Changing a nanobody against a heavy-metal-associated domain

The target is a heavy-metal-associated domain-containing protein from Comamonadaceae.

Target sequence: MKHPLTVTGMTCGHCEKSVTRTVLRWDPQAQVHIDRAHNRVDVDTDKDITPLLALIATEGYPTTQATA

Starting nanobody, numbered sequentially along the chain: QVQLVESGGGSVQAGGSLRLSCAASGSTSSIRTMGWFRQAPGKEREGVAALLILADITYYANSVKGRFTVSLDNAKNTVYLQMNSLKPEDTALYYCAAAKRYIGTYIRPSDFDYWGQGTQVTVSA

Backbone model:
């Protein structure tokens, strides 16, 4: 299931590495699309997304669920 | 639109090496994953290796780990598959594939958006 997230603080290319690694460590079967220009991360996962929001925020990227 | 063109296939004796290339052209700035698949006659297409470009993550199938290396030349939008210590069971049609998203650890054909035509690799005993 695709979950749109609003993720702020992604100011550099290494941010995609950090966010992607965090998601894939949490769910190795997930897919991740990142649009830094619009502060958007789309996570495709079958798991409950709620714990992931905190994990991404802990890396320094404030995170909320977005509407589709 | 993304076009993928594989090259570097051929015939080699067991124990030998080949390097495959996959040149990407078109709307390549949206690509986040490049992958290699192979299909032997009578078998399903299987994932061999993947590179998550900006995330700097690589994945390999267990059957090729330690023998194959995937790498990227950003300047040329070209991904390579270095194949060492080749075995007859590596004989297959090898495909390059690309996705606009970062994939998970399982390299599945359904995760990829764009495909090349394939290049044949034949390994003789």
């Amino acid at each position: 299931m695709k979950h749109p997230l609003t993720v702020t603080g992604m100011t550099c290319g290494h941010c995609e590495k950090s966010v992607t690694r965090t998601v894939l460590r949490w769910d190795p079967q997930a897919q991740v699309h990142i649009d830094r220009a619009h502060n958007r991360v789309d996570v495709d996962t079958d798991k409950d997304i709620t714990p992931l929001l905190a994990l991404i925020a802990t890396e320094g990227y404030p995170t909320t669920q977005a509407t589709a | 639109q993304v076009q993928l063109v594989e090259s570097g296939g051929g015939s080699v004796q067991a124990g030998g090496s080949l390097r495959l290339s996959c040149a990407a052209s078109g709307s390549t700035s949206s690509i986040r994953t490049m992958g290699w698949f192979r299909q032997a006659p009578g078998k399903e297409r299987e994932g061999v290796a993947a590179l998550l470009i900006l995330a700097d993550i690589t994945y390999y199938a267990n059957s090729v780990k330690g023998r194959f290396t995937v790498s990227l030349d950003n300047a040329k939008n070209t991904v390579y598959l270095q194949m060492n210590s080749l075995k007859p069971e590596d004989t297959a049609l090898y495909y390059c594939a690309a996705a606009k998203r970062y994939i998970g650890t399982y390299i599945r054909p359904s995760d990829f958006d764009y495909w090349g035509q394939g290049t044949q690799v034949t390994v003789s005993a």

All structures and binding effects here are computed predictions, and none is an experimental measurement.

Round 1. Provided L54W/R101N is present, the binder's hold on the target is predicted to loosen. In CDR3, R101 lies against target strand residues Q31 and H33, whereas the shorter asparagine only hydrogen-bonds to H33. Binder I103 gains contact with Q31. In CDR2, L54 grazes target helix residues E16 and K17, and tryptophan grazes only K17. Losing arginine's long contact surface may be the cost, though the substitutions are not separated. The starting sequence remains the working design.

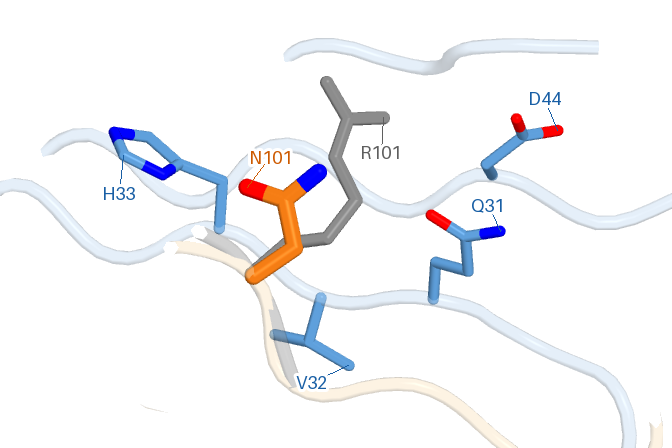
R101N beside target Q31, V32, H33 and D44, with the old side chain gray, the new one orange and target residues blue. Dashes in these pictures mark polar contacts in a single prediction; the discussion ignores those that don't recur across predictions.

Round 2. For the binder in complex with the target, A55V/D111S is predicted to enhance affinity. In CDR2, A55 touches target T20 alone. The larger valine also reaches K17 and hydrogen-bonds to the backbone-linked partner of its neighbor, target R21, as binder D56 gives up that bond and its packing against K17. In CDR3, S111 preserves aspartate's hydrogen bond to target Q31 without the charge, and Y102 gains packing against target E16. A snugger fit along the helix is a plausible explanation. Both substitutions enter the working design.

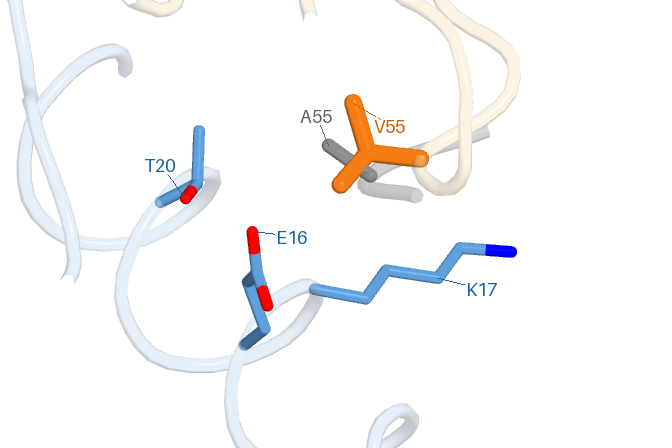
A55V with target E16, K17 and T20.

Round 3. Grafting R32L/Y106E onto the working design is expected to loosen its grip greatly. Binder R32, in CDR1, forms a salt bridge with target E16, and Y106, in CDR3, rests against target loop residue Q29. The variant cannot be placed reliably on the target, so its contacts are unknown. Leucine cannot pair with a carboxylate, which makes the salt bridge a likely casualty. The pair is dropped.

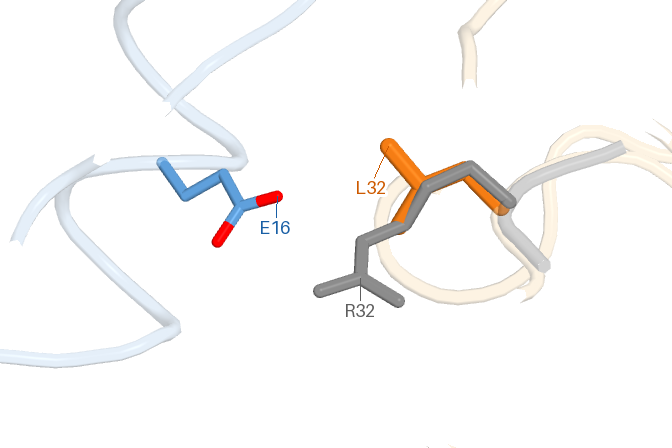
R32L with target E16.

Round 4. L54I/A99S is predicted to retain about the affinity of the working design. Binder L54 brushes target E16, and the similarly sized isoleucine brushes E16 and K17. Position 99, in CDR3, makes no lasting contact as alanine or serine. Conservative changes at the margin appear to matter little here, and neither is kept.

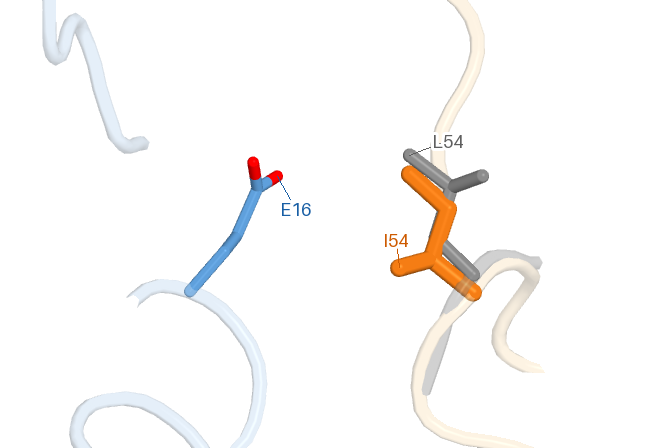
L54I with target E16.

Round 5. With Y102F/T105W in place, the binder is predicted to fall far below the working design. Both positions are in CDR3. Y102 spans the target's helix and strand, hydrogen-bonding to E16, lying against E16, T20 and V32, and pairing its backbone with that of V32. T105 sits against target P28 and shares a backbone hydrogen bond with it. No dependable binding geometry emerges for the variant. Phenylalanine lacks tyrosine's hydroxyl, and tryptophan may crowd the target loop; either could be responsible. Both are discarded.

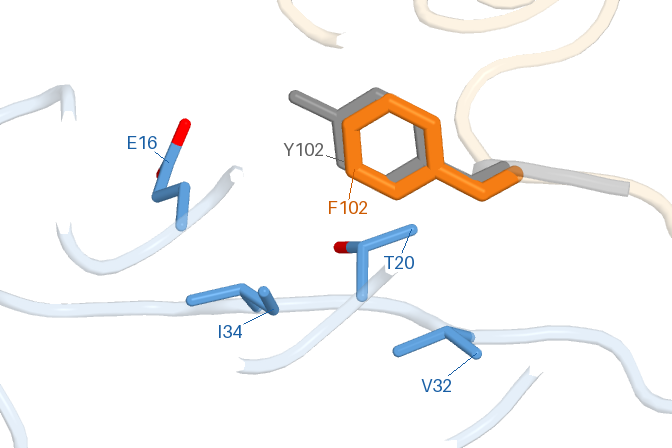
Y102F with target E16, T20, V32 and I34.

Round 6. For Y106D/S111Q, predicted binding moves neither clearly up nor down. Binder D106 gives up tyrosine's contact with target Q29, while Q111 leans against target Q31 in place of serine's hydrogen bond. Both positions seem adaptable. Tolerance of an acid at 106 also points toward R32L as the larger problem in round 3. The working design is unchanged.

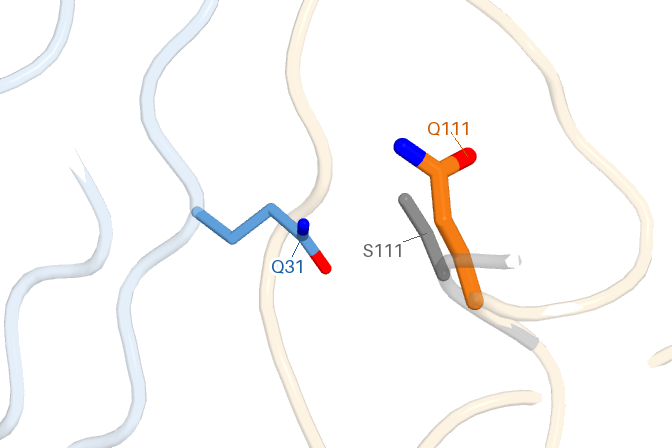
S111Q with target Q31.

Round 7. Once R101Y/G104R is introduced, the binder's hold is predicted to weaken sharply. Y101 retains contact with target Q31 and H33 and adds V32. In CDR3, however, G104 had a backbone hydrogen bond with target A30, and R104 instead lies against P28. The binder also loses the R32 salt bridge, the V55 bond to R21 and the T105 backbone bond to P28. New packing by binder V55, I57 and Y59 against the target helix evidently does not compensate. A side chain at 104 may displace CDR3 and shift the whole binder. Neither substitution is kept.

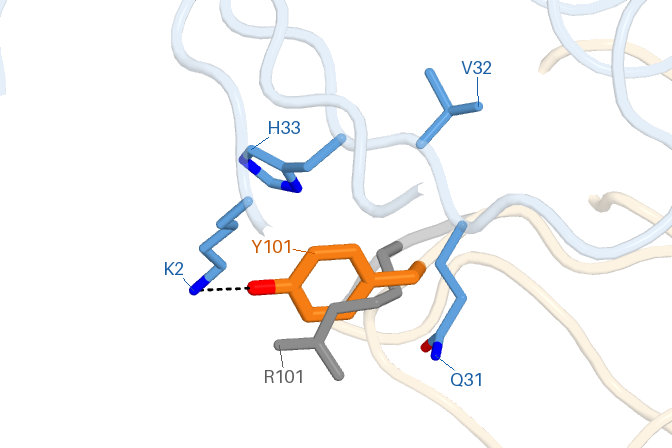
R101Y with target K2, Q31, V32 and H33.

Round 8. In the modelled complex, Y102H/S111Q is a strongly affinity-reducing change. The variant's position on the target is too uncertain to read contacts from. Since S111Q was tolerated in round 6, suspicion falls on binder position 102. Histidine is aromatic and polar but shorter than tyrosine, so it may fail to reach target E16 while covering T20 and V32. The working design stays as it is.

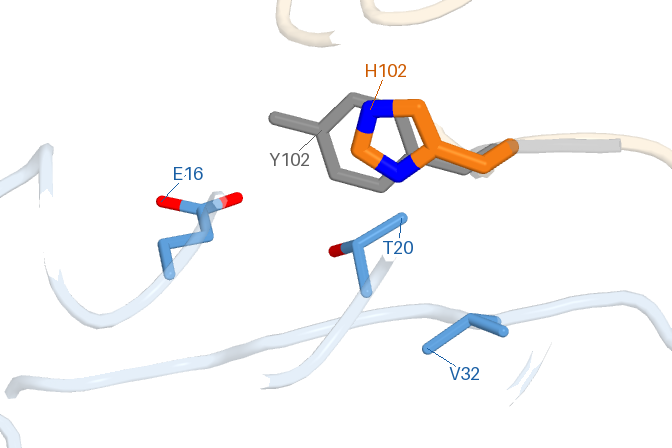
Y102H with target E16, T20 and V32.

Round 9. Adding R32D/Y106H to the working design greatly loosens its predicted grip. The model again finds no trustworthy arrangement. Aspartate at binder position 32 would offer a negative charge to target E16, replacing attraction with repulsion. Histidine may alter the contact with target Q29, but that contact seemed dispensable in round 6, making R32D the likelier cause. The pair is set aside.

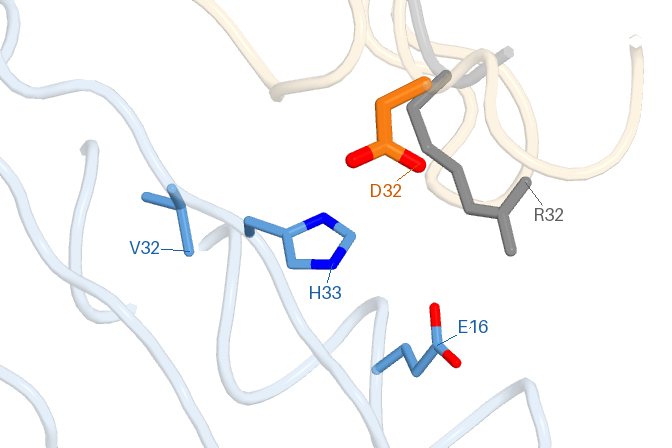
R32D with target E16, V32 and H33.

Round 10. Under L52F/D56H, predicted affinity is greatly diminished relative to the working design. These CDR2 residues only skim the target helix, L52 at L24 and D56 at K17 and R21. The variant has no reliable docked structure, and such light contacts do not explain so large a loss. Two bulkier rings might crowd the helix or reshape CDR2. Neither is carried forward.

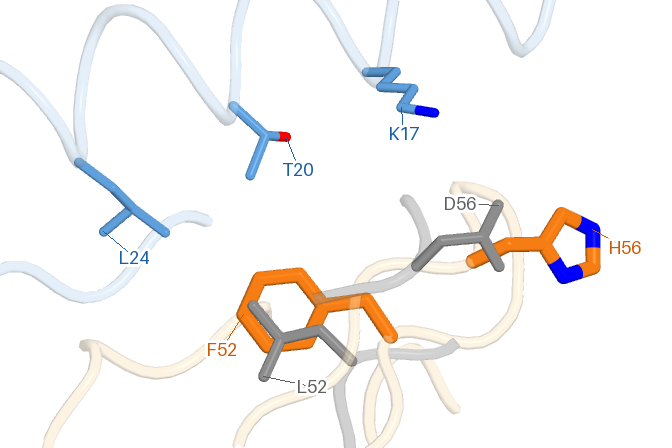
L52F/D56H with target K17, T20 and L24.

Round 11. Carrying I103L/R108Y, the binder is predicted to underperform the working design. In CDR3, I103 lightly touches target L24, A30 and Q31. Leucine settles against Q31, while binder R101 loses its contact there. R108 grazes target Q29 and Q31, and tyrosine makes no persistent contact. The new packing may simply displace an existing interaction while another is lost at the edge. Both are dropped.

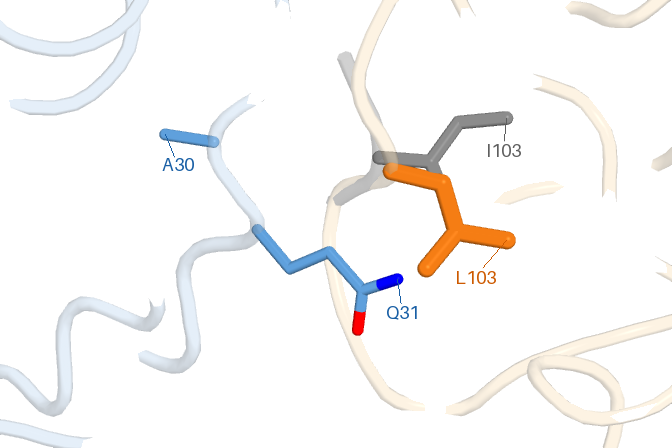
I103L with target A30 and Q31.

Round 12. For I57R/G104R, the direction of predicted binding is steeply downward. Binder I57, in CDR2, brushes target R21 and L24, and G104 bonds to the backbone of target A30. The variant yields no credible complex. Arginine at 57 could repel R21, but G104R also featured in the large loss of round 7, consistent with little room beside the target loop. The working design stands.

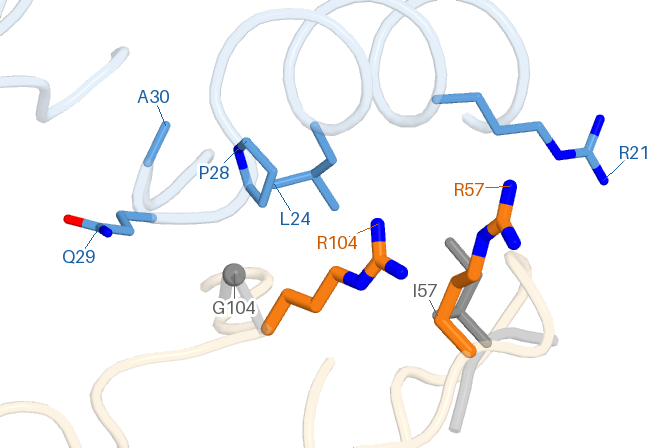
G104R and I57R with target R21, L24, P28, Q29 and A30.

Round 13. Provided L54I/Y106R is present, the binder's hold is expected to tighten. I54 grazes target K17 as well as E16, R106 lies against target Q29 as tyrosine did, and binder I103 gains contact with Q31. L54I brought no clear gain in round 4, which hints at a role for Y106R without isolating it. Arginine's long, flexible chain and hydrogen-bond donors may suit a glutamine neighbor. Both substitutions join the working design.

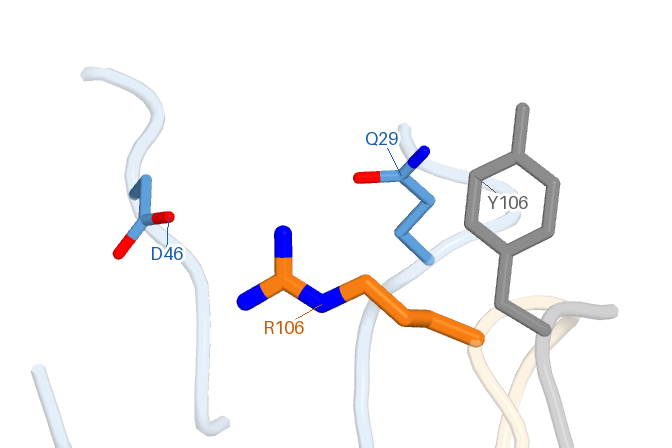
Y106R with target Q29 and D46.

Round 14. The Y59V/Y102R variant is predicted to reduce affinity severely. Binder Y59, in CDR2, only skims target L24 and P28, whereas Y102 is central to the interface. The variant cannot be docked with confidence. Arginine could in principle pair with target E16, but it lacks the ring that covers T20 and V32. Together with rounds 5 and 8, this suggests that position 102 needs both tyrosine's shape and its hydroxyl. The pair is discarded.

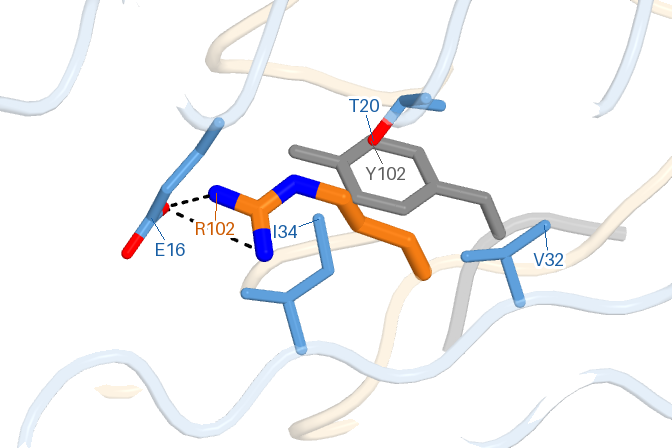
Y102R with target E16, T20, V32 and I34.

Round 15. Grafting I54G/T105I onto the working design loosens its modelled grip. I105 keeps the backbone bond and packing with target P28 and adds contact with Q29, but it cannot make threonine's additional hydrogen bond to the P28 backbone. G54 loses the light touch on target E16 and may make CDR2 more flexible. Binder D56 gains a salt bridge to target K17 and a backbone bond to R21, apparently without making up the difference. Neither substitution is kept.

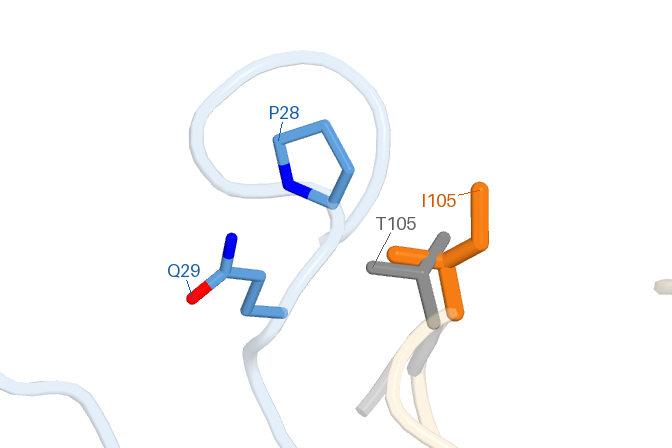
T105I with target P28 and Q29.

Round 16. With V55I/D56N, predicted affinity stays near that of the working design. Binder I55 reproduces valine's packing against target K17 and T20 and its backbone bond to R21, so the extra carbon seems to add little. N56 loses only aspartate's faint contact with R21, suggesting that this charge is dispensable. The working design keeps V55 and D56.

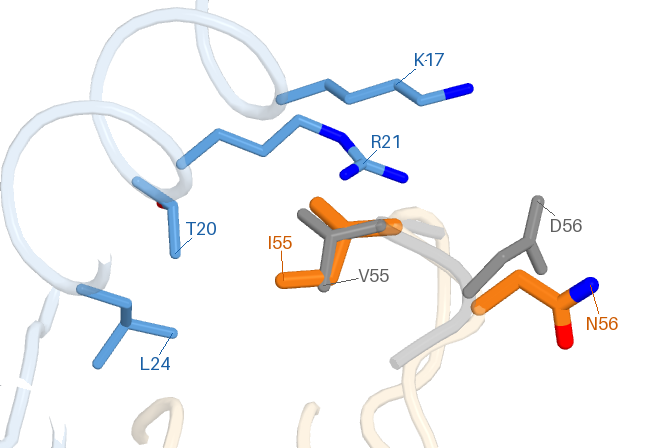
V55I/D56N with target K17, T20, R21 and L24.

Round 17. With I53R/P109T in place, the binder is predicted to outperform the working design. Neither position, 53 in CDR2 or 109 in CDR3, makes lasting contact with the target before or after. Binder I103 even loses contact with target Q31, and T105 loses its additional bond to P28. The contacts do not explain the gain, though an effect on loop shape is possible. Both substitutions are carried forward.

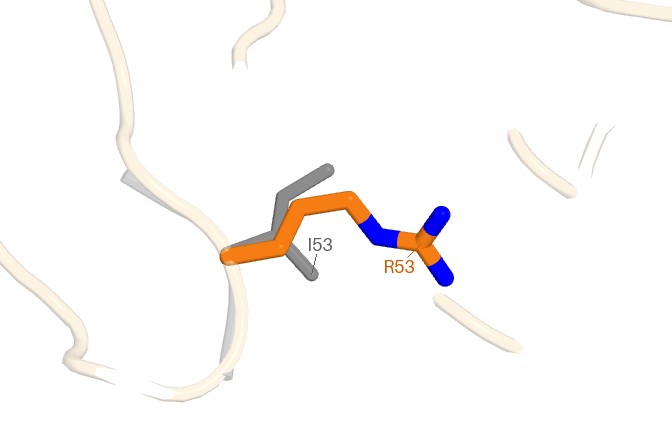
I53R, with no target residue near enough to be drawn.

Round 18. For R32K/G104A, predicted binding turns sharply downward. Binder K32 preserves the salt bridge to target E16. A104 touches target L24 but loses glycine's backbone bond to A30. Binder T105 also loses its backbone-to-backbone bond with target P28, although it regains the other bond to that residue and I103 again contacts Q31. As the salt bridge survives, the likelier explanation is that even a methyl group at 104 disturbs the backbone pairing. The pair is not kept.

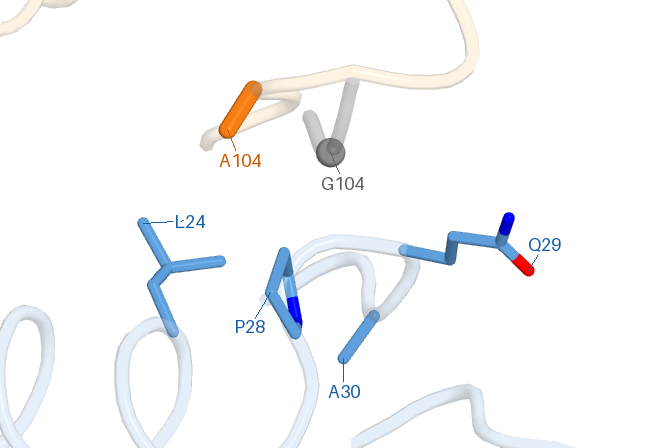
G104A with target L24, P28, Q29 and A30.

The best design is the one from round 17, carrying I53R/L54I/A55V/Y106R/P109T/D111S. It is predicted to bind far better than the starting nanobody, and its interface is modelled with confidence.

Final sequence: QVQLVESGGGSVQAGGSLRLSCAASGSTSSIRTMGWFRQAPGKEREGVAALLRIVDITYYANSVKGRFTVSLDNAKNTVYLQMNSLKPEDTALYYCAAAKRYIGTRIRTSSFDYWGQGTQVTVSA

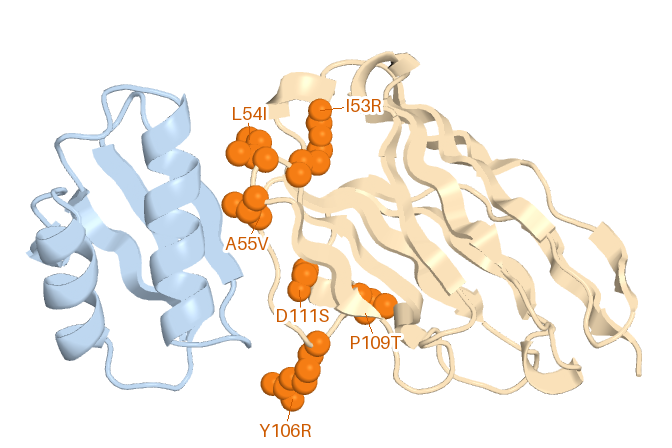
The final complex, with the target pale blue, the binder pale orange and side chains that differ from the start as orange spheres.

The predictions favor a binder that grips the target's helix while running CDR3 along the neighboring loop and strand. Binder Y102 links helix and strand, bonding to target E16, covering T20 and V32, and pairing with the V32 backbone. Glycine at 104 and threonine at 105 continue that pairing with target A30 and P28. On the helix, the favored residues are a positive R32 opposite target E16 and a branched hydrophobic residue at 55, valine or isoleucine, against target K17, T20 and R21.

Around this core, the models favor a long R101 across target Q31 and H33, and hydrogen-bonding side chains in R106 and S111 for target Q29 and Q31, although these last two positions tolerate some change. R53 and T109 belong to the favored design for reasons the contacts leave open.

Since every substitution was tried with a partner, individual preferences remain inferences. The predictions argue most consistently against replacing Y102, adding a side chain at 104 or removing the positive charge at 32, and more tentatively against bulky rings at 52, 56 and 105. They give little reason to trade backbone pairing or the E16 salt bridge for extra packing.